The target was phenylacetate-CoA oxygenase subunit PaaJ from Saprospiraceae, or possibly one domain of it.

Target sequence: MVMTYTGNDVIALLKEVADPEIPVLSVVDLGIIEKVCVDGNRLYLGILPTYNGCPAIDLIRLMIHEKCYDAGFRDIEIEYLKTPHWTTDRISPEGMNSLREYGIAAPDKSTRIDQLIHGISTIRCPKCDSSHTFLISAFGSTPCKALMQCKDCHEPFEYFKCNGIPND

Starting minibinder: NKSRKEIIREKKNLFKKILIAIKIAKKFFERYYFRRVGFNEIKFKDPNSRERYLRMQGRDAIGQFKQLAKLFIKTLKRFIKLQ

Computed backbone of the complex, before any changes:
Amino acid sequence: MVMTYTGNDVIALLKEVADPEIPVLSVVDLGIIEKVCVDGNRLYLGILPTYNGCPAIDLIRLMIHEKCYDAGFRDIEIEYLKTPHWTTDRISPEGMNSLREYGIAAPDKSTRIDQLIHGISTIRCPKCDSSHTFLISAFGSTPCKALMQCKDCHEPFEYFKCNGIPND
Amino acid sequence: NKSRKEIIREKKNLFKKILIAIKIAKKFFERYYFRRVGFNEIKFKDPNSRERYLRMQGRDAIGQFKQLAKLFIKTLKRFIKLQ
């Protein structure tokens, strides 16, 4: 059993752990891994929940623990950090591409949900890249997503709303 | 190699993980169910768009339950191997 993992080795390991709500994204691509401290077979991870009350964060913790245990770690501490708050800026460029391939429009800082509600959109369709898109529902499969449709190719798709903060 | 006390403690920890996984599965199912109820109120321009969205939701749900099943099976295998 190899006990000389670096923090980068742990990051590489965690790239194999998928987000259960968006399986094409690893927990690394999603940007929820804030702290990694490795000391022999001891591991500390600080992780950020994407929104309050998300059931996925507890599952992610269990999945990370199992992945690290299989790699040889035995003293594994995973802490939910209160700060910083997770934002969509933490999604990696690779993560943004994976979202589009999966059919989810990536967060766009220039777009507010109230603009979408009033019919104003520049969100690009993940299938055909058209900017002629419109909101169907402010809430998609999770509170952090909205349901949209392309006017050009008619593809329905979810939009990962900017800031990742769950609606009230 | 492990003492009986350590085996009992490890079984308790694995059992807690199973209960958490069941709780998470319940929350995912409740969210999926409520989404389907709200879906009937969503107006699509055409029925093909509605069907594509339903397929997309099913794909996402299958992925979520597959990940839960993998965790559950792995945890259960460890529980059984303890004795």

All structures and binding effects here are computed estimates that would need confirming by experiment.

The first step was F28Q, in the binder's first helix. With it in place, the binder was predicted to underperform the starting design. F28 had rested against the target's P55, A56 and L59, and the glutamine variant could not be placed reliably on the target. A polar amide was probably a poor replacement for a ring on that nonpolar patch. The starting design remained the running best.

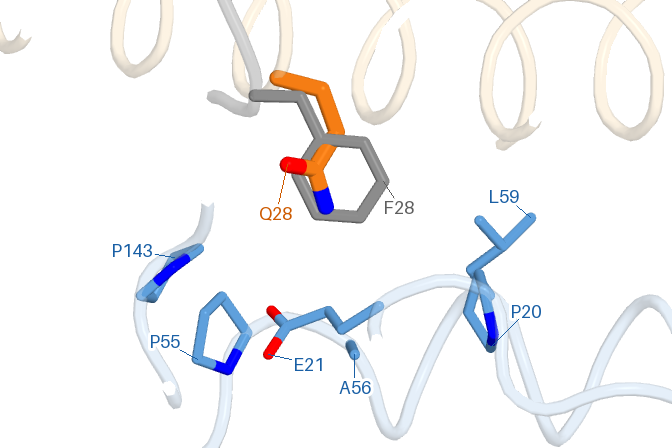
F28Q, with the old side chain in gray, the new one in orange, and target residues including P55, A56 and L59 in blue. The close-ups each come from a single predicted structure, whose polar contacts are dashed; some don't hold up in repeat predictions, and the text doesn't count them.

With L71F, in the second helix, the modelled association seemed to hold. Leucine had touched the target's L62 and E66, and phenylalanine also reached L59 and M63. However, binder F28 lost target L59 and binder Q67 lost target M63, so the ring may mostly have redistributed the packing. Leucine stayed.

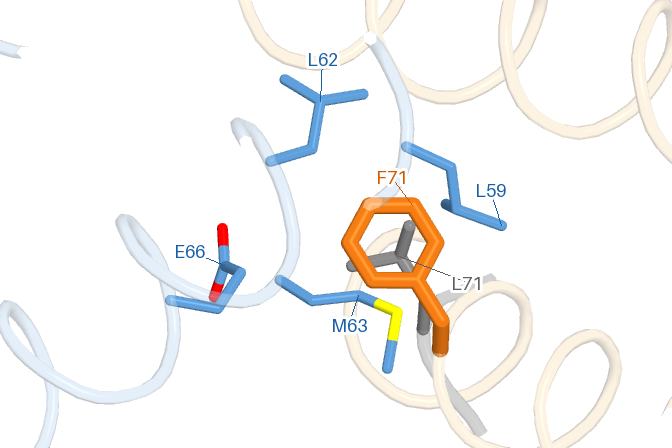
L71F with target residues L59, L62, M63 and E66.

The Y53W variant, also altered in the second helix, was predicted to engage the target less strongly than the running best. Tyrosine had lain against the target's strand residues L147, P156 and E158. Tryptophan gave no dependable binding geometry, perhaps because its larger ring system did not fit, and it was dropped.

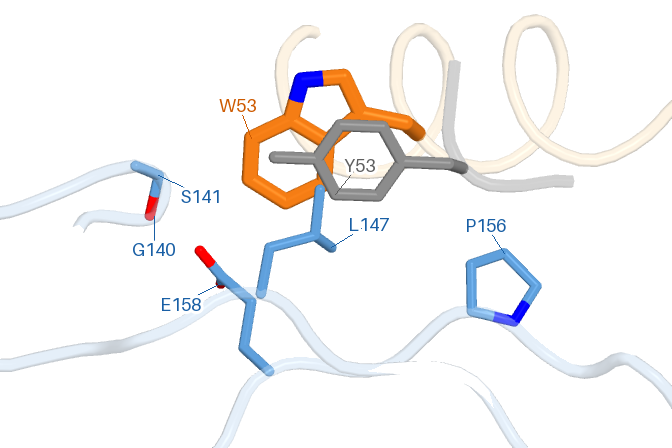
Y53W with target residues including L147, P156 and E158.

Swapped into the loop between the binder's helices, I42L left predicted binding about the same. The side chain moved from target L147 to I136, and the backbone of binder K45 gained a hydrogen bond to target Q149. Trading one hydrophobic neighbour for another apparently offered little, and isoleucine was retained.

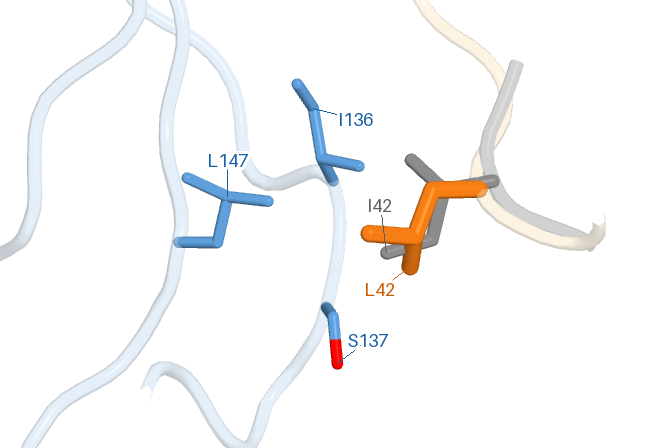
I42L with target residues I136, S137 and L147.

The verdict on I20E, in the first helix, was a predicted improvement. Glutamate kept isoleucine's contact with target L62 and added a salt bridge to R61. Its methylene groups could plausibly do the packing while its carboxylate met the arginine. Nearby, binder K27 gained a salt bridge to target D58, and binder I24 reached target L62. This variant became the running best.

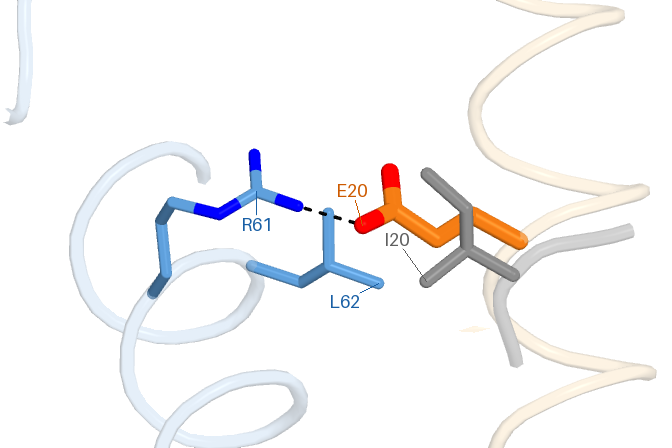
I20E with target residues R61 and L62.

Computed binding by the L71R variant trailed that of the running best by a wide margin. Leucine had sat against the target's L62 and E66, whereas arginine yielded no credible complex. Since phenylalanine had been tolerated, the likelier problem was putting a charge among the target's L59, L62 and M63, even with acidic E66 close by. The substitution was discarded.

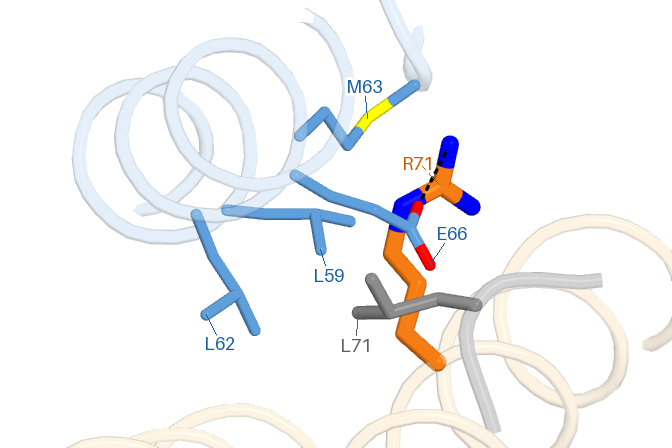
L71R with target residues L59, L62, M63 and E66.

With R52E in place in the second helix, the binder was expected to underperform the running best. Arginine had formed a salt bridge with target E155 and a hydrogen bond to the backbone of H154. Glutamate lost both, keeping only the contact with target P156. Reversing the charge beside an acidic partner probably cost more than new salt bridges elsewhere returned, and arginine stayed.

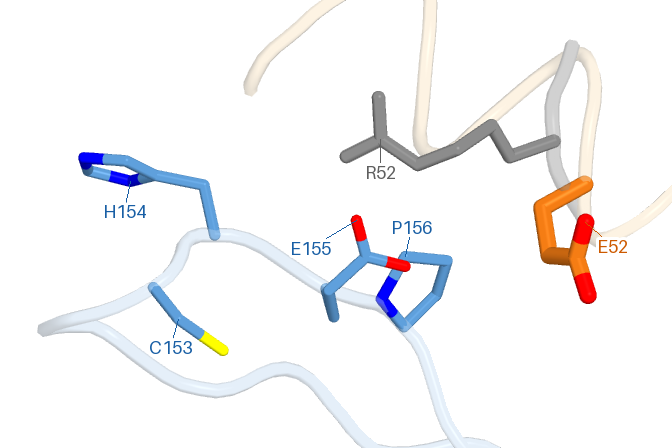
R52E with target residues C153, H154, E155 and P156.

With K27R, in the first helix, the predicted association seemed unchanged. Like lysine, arginine leaned on target P55 and paired with D58, and it added a hydrogen bond to the backbone of G53. Either positive side chain appeared adequate, and lysine was kept.

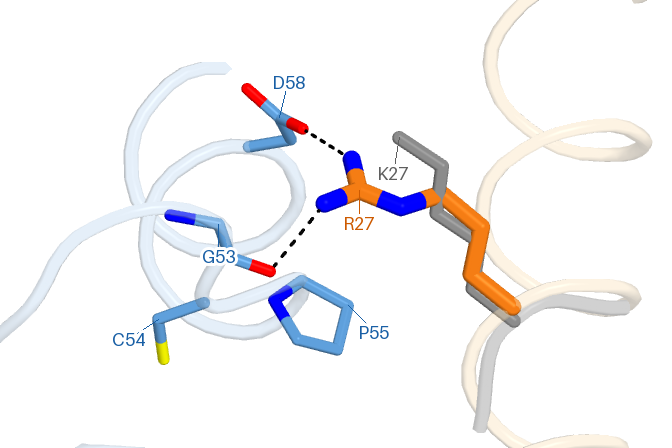
K27R with target residues G53, C54, P55 and D58.

The F28V variant engaged the target less strongly than the running best in the prediction. Valine made no lasting target contact where phenylalanine had covered P55, A56 and L59. Together with F28Q, this suggested that the position needed reach as well as hydrophobicity. Phenylalanine stayed.

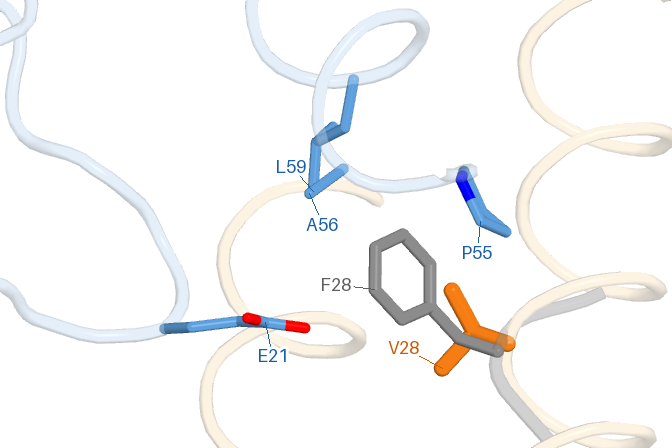
F28V with target residues E21, P55, A56 and L59.

Introduced together into the running best, E10G, K45Q and R78Y severely impaired predicted binding. Beforehand, the binder's E10 in the first helix had hydrogen-bonded to target Y69, and its loop residue K45 had touched target F134. Its R78, in the second helix, had formed salt bridges with target E66 and D70 while resting on Y69. The variant had no trustworthy placement. Losing those bridges or loosening a helix with glycine could have hurt, but no single substitution could be blamed. None was kept.

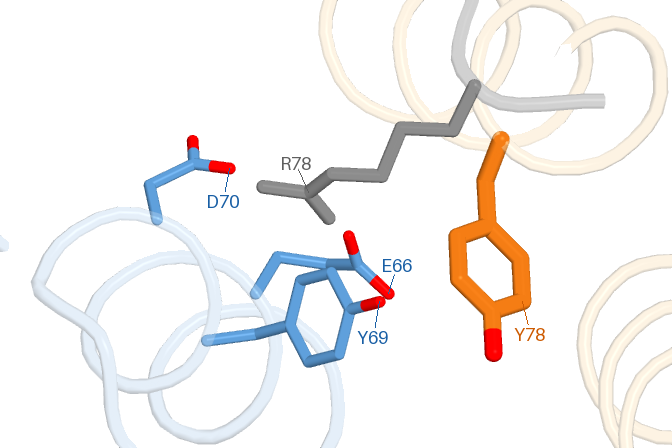
R78Y with target residues E66, Y69 and D70.

The computed result for K27Q, R35H and R59D together was a large setback. In the binder's first helix, K27 had paired with target D58 and R35 had hydrogen-bonded to the backbone of target S141. In its second, R59 had lain against target Y102. No reliable complex emerged. Removing so much positive charge may have been costly against a fairly acidic surface, though the individual effects were not separated. The set was rejected.

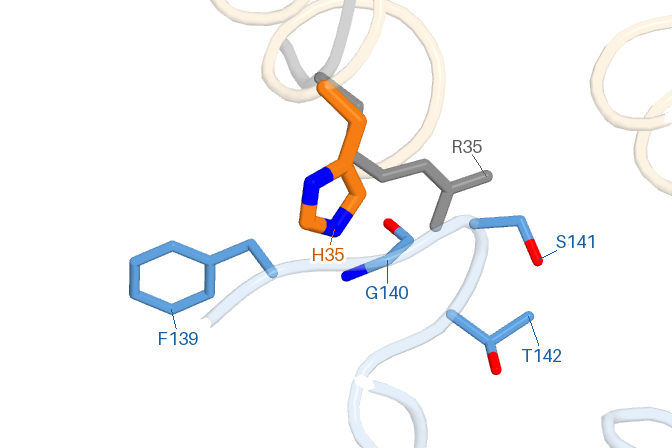
R35H with target residues F139, G140, S141 and T142.

Predicted binding by the G63F variant surpassed that of the running best. Glycine, in the middle of the second helix, had made no stable contact, while phenylalanine settled against P20 and P23 in a target loop. Binder Q64 also gained a hydrogen bond to the backbone of target P20. Aromatic rings pack well against prolines, and replacing glycine may have steadied the helix too. G63F was carried forward.

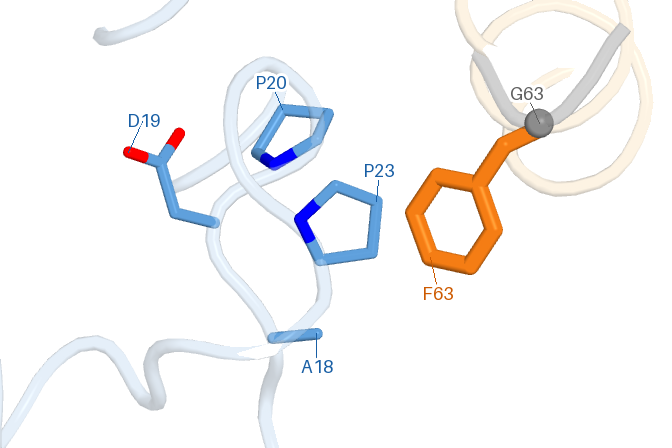
G63F with target residues A18, D19, P20 and P23.

With N13M and K17F in the first helix and D60S in the second, the binder was predicted to fall short of the running best. Methionine reached the target's H65 and Y69, where asparagine had held no steady contact. Phenylalanine touched target L62 and H65 but gave up lysine's salt bridge to E66. Serine only grazed the target and lost aspartate's hydrogen bond to target Y102, which binder R59 also released. The polar losses may have outweighed the new packing, and the running best stood.

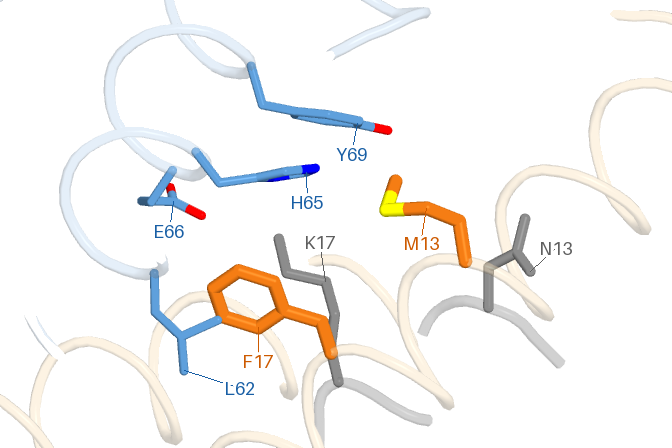
K17F and N13M with target residues L62, H65, E66 and Y69.

With N13M, R52K and Q57L, the modelled association seemed to improve. Methionine again lay against target H65 and Y69. Lysine lost the bond to the backbone of target H154 but kept the E155 salt bridge, suggesting that charge was what R52E had lacked. In the second helix, leucine rested on target S141, which glutamine had only brushed. Credit could not be assigned to any one substitution, and all three entered the running best.

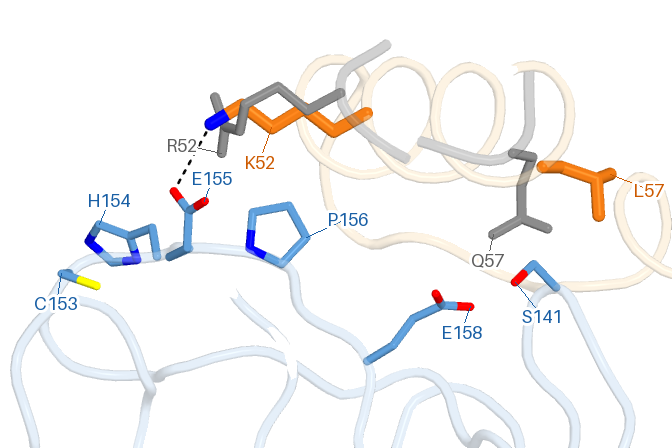
R52K and Q57L with target residues including S141, H154, E155 and P156.

The Y53F variant was predicted to engage the target less strongly than the running best. Tyrosine's contact at this stage was with target L147, and phenylalanine added P156 and F157. Elsewhere, binder R31 lost its salt bridge to target E21, and the binder's loop contacts rearranged. The local contacts did not explain why removing the hydroxyl hurt. Tyrosine stayed.

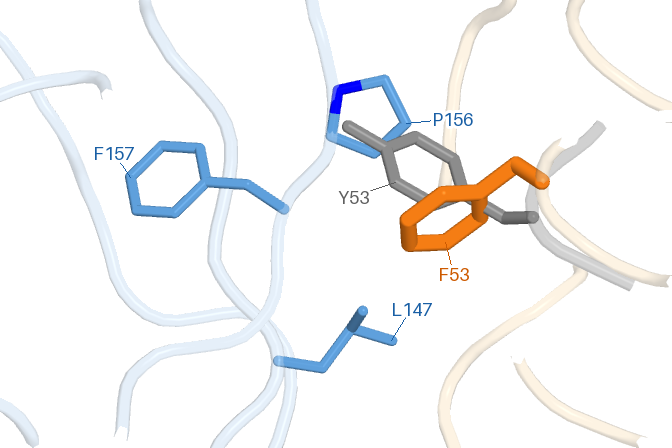
Y53F, with the old binder laid onto the new pose, beside target residues L147, P156 and F157.

The best design overall therefore carried N13M, I20E, R52K, Q57L and G63F. It was predicted to bind far better than the start, with a confidently modelled interface.

Final sequence: NKSRKEIIREKKMLFKKILEAIKIAKKFFERYYFRRVGFNEIKFKDPNSREKYLRMLGRDAIFQFKQLAKLFIKTLKRFIKLQ

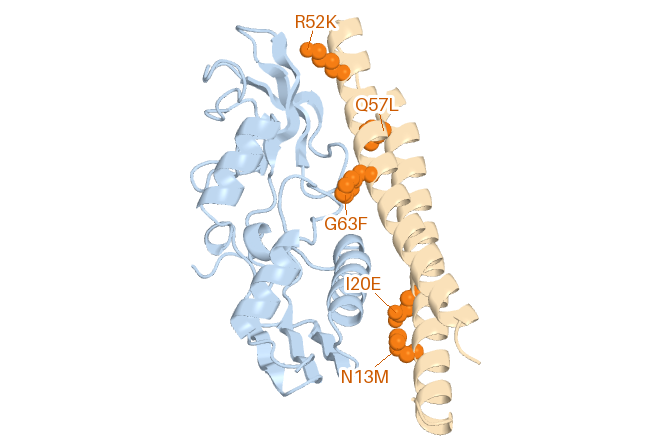
The whole final complex, with the target in pale blue, the binder in pale orange, and side chains that differ from the start as orange spheres.

Overall, the predictions favored a binder that covered the target's nonpolar helical surface, from P55 to M63, with hydrophobic side chains. That meant a large ring at binder position 28 and leucine or phenylalanine at 71, alongside the untested I24 and L68. They also favored phenylalanine at 63 against target P20 and P23, and tyrosine at 53 against target L147. Binder M13 and L57 added packing, but were supported only as part of a group.

Around that core, the predictions favored complementary charges: glutamate at binder position 20 for target R61, and lysine or arginine at 27 and 52 for target D58 and E155. Binder K17, K74 and R78 met the target's acidic E66/D70 patch, and binder R31 paired with target E21, though none was tested alone. The changes to avoid were a small or polar residue at 28, arginine at 71, an acid at 52, tryptophan or phenylalanine at 53, and combinations that stripped away the surrounding salt bridges and hydrogen bonds.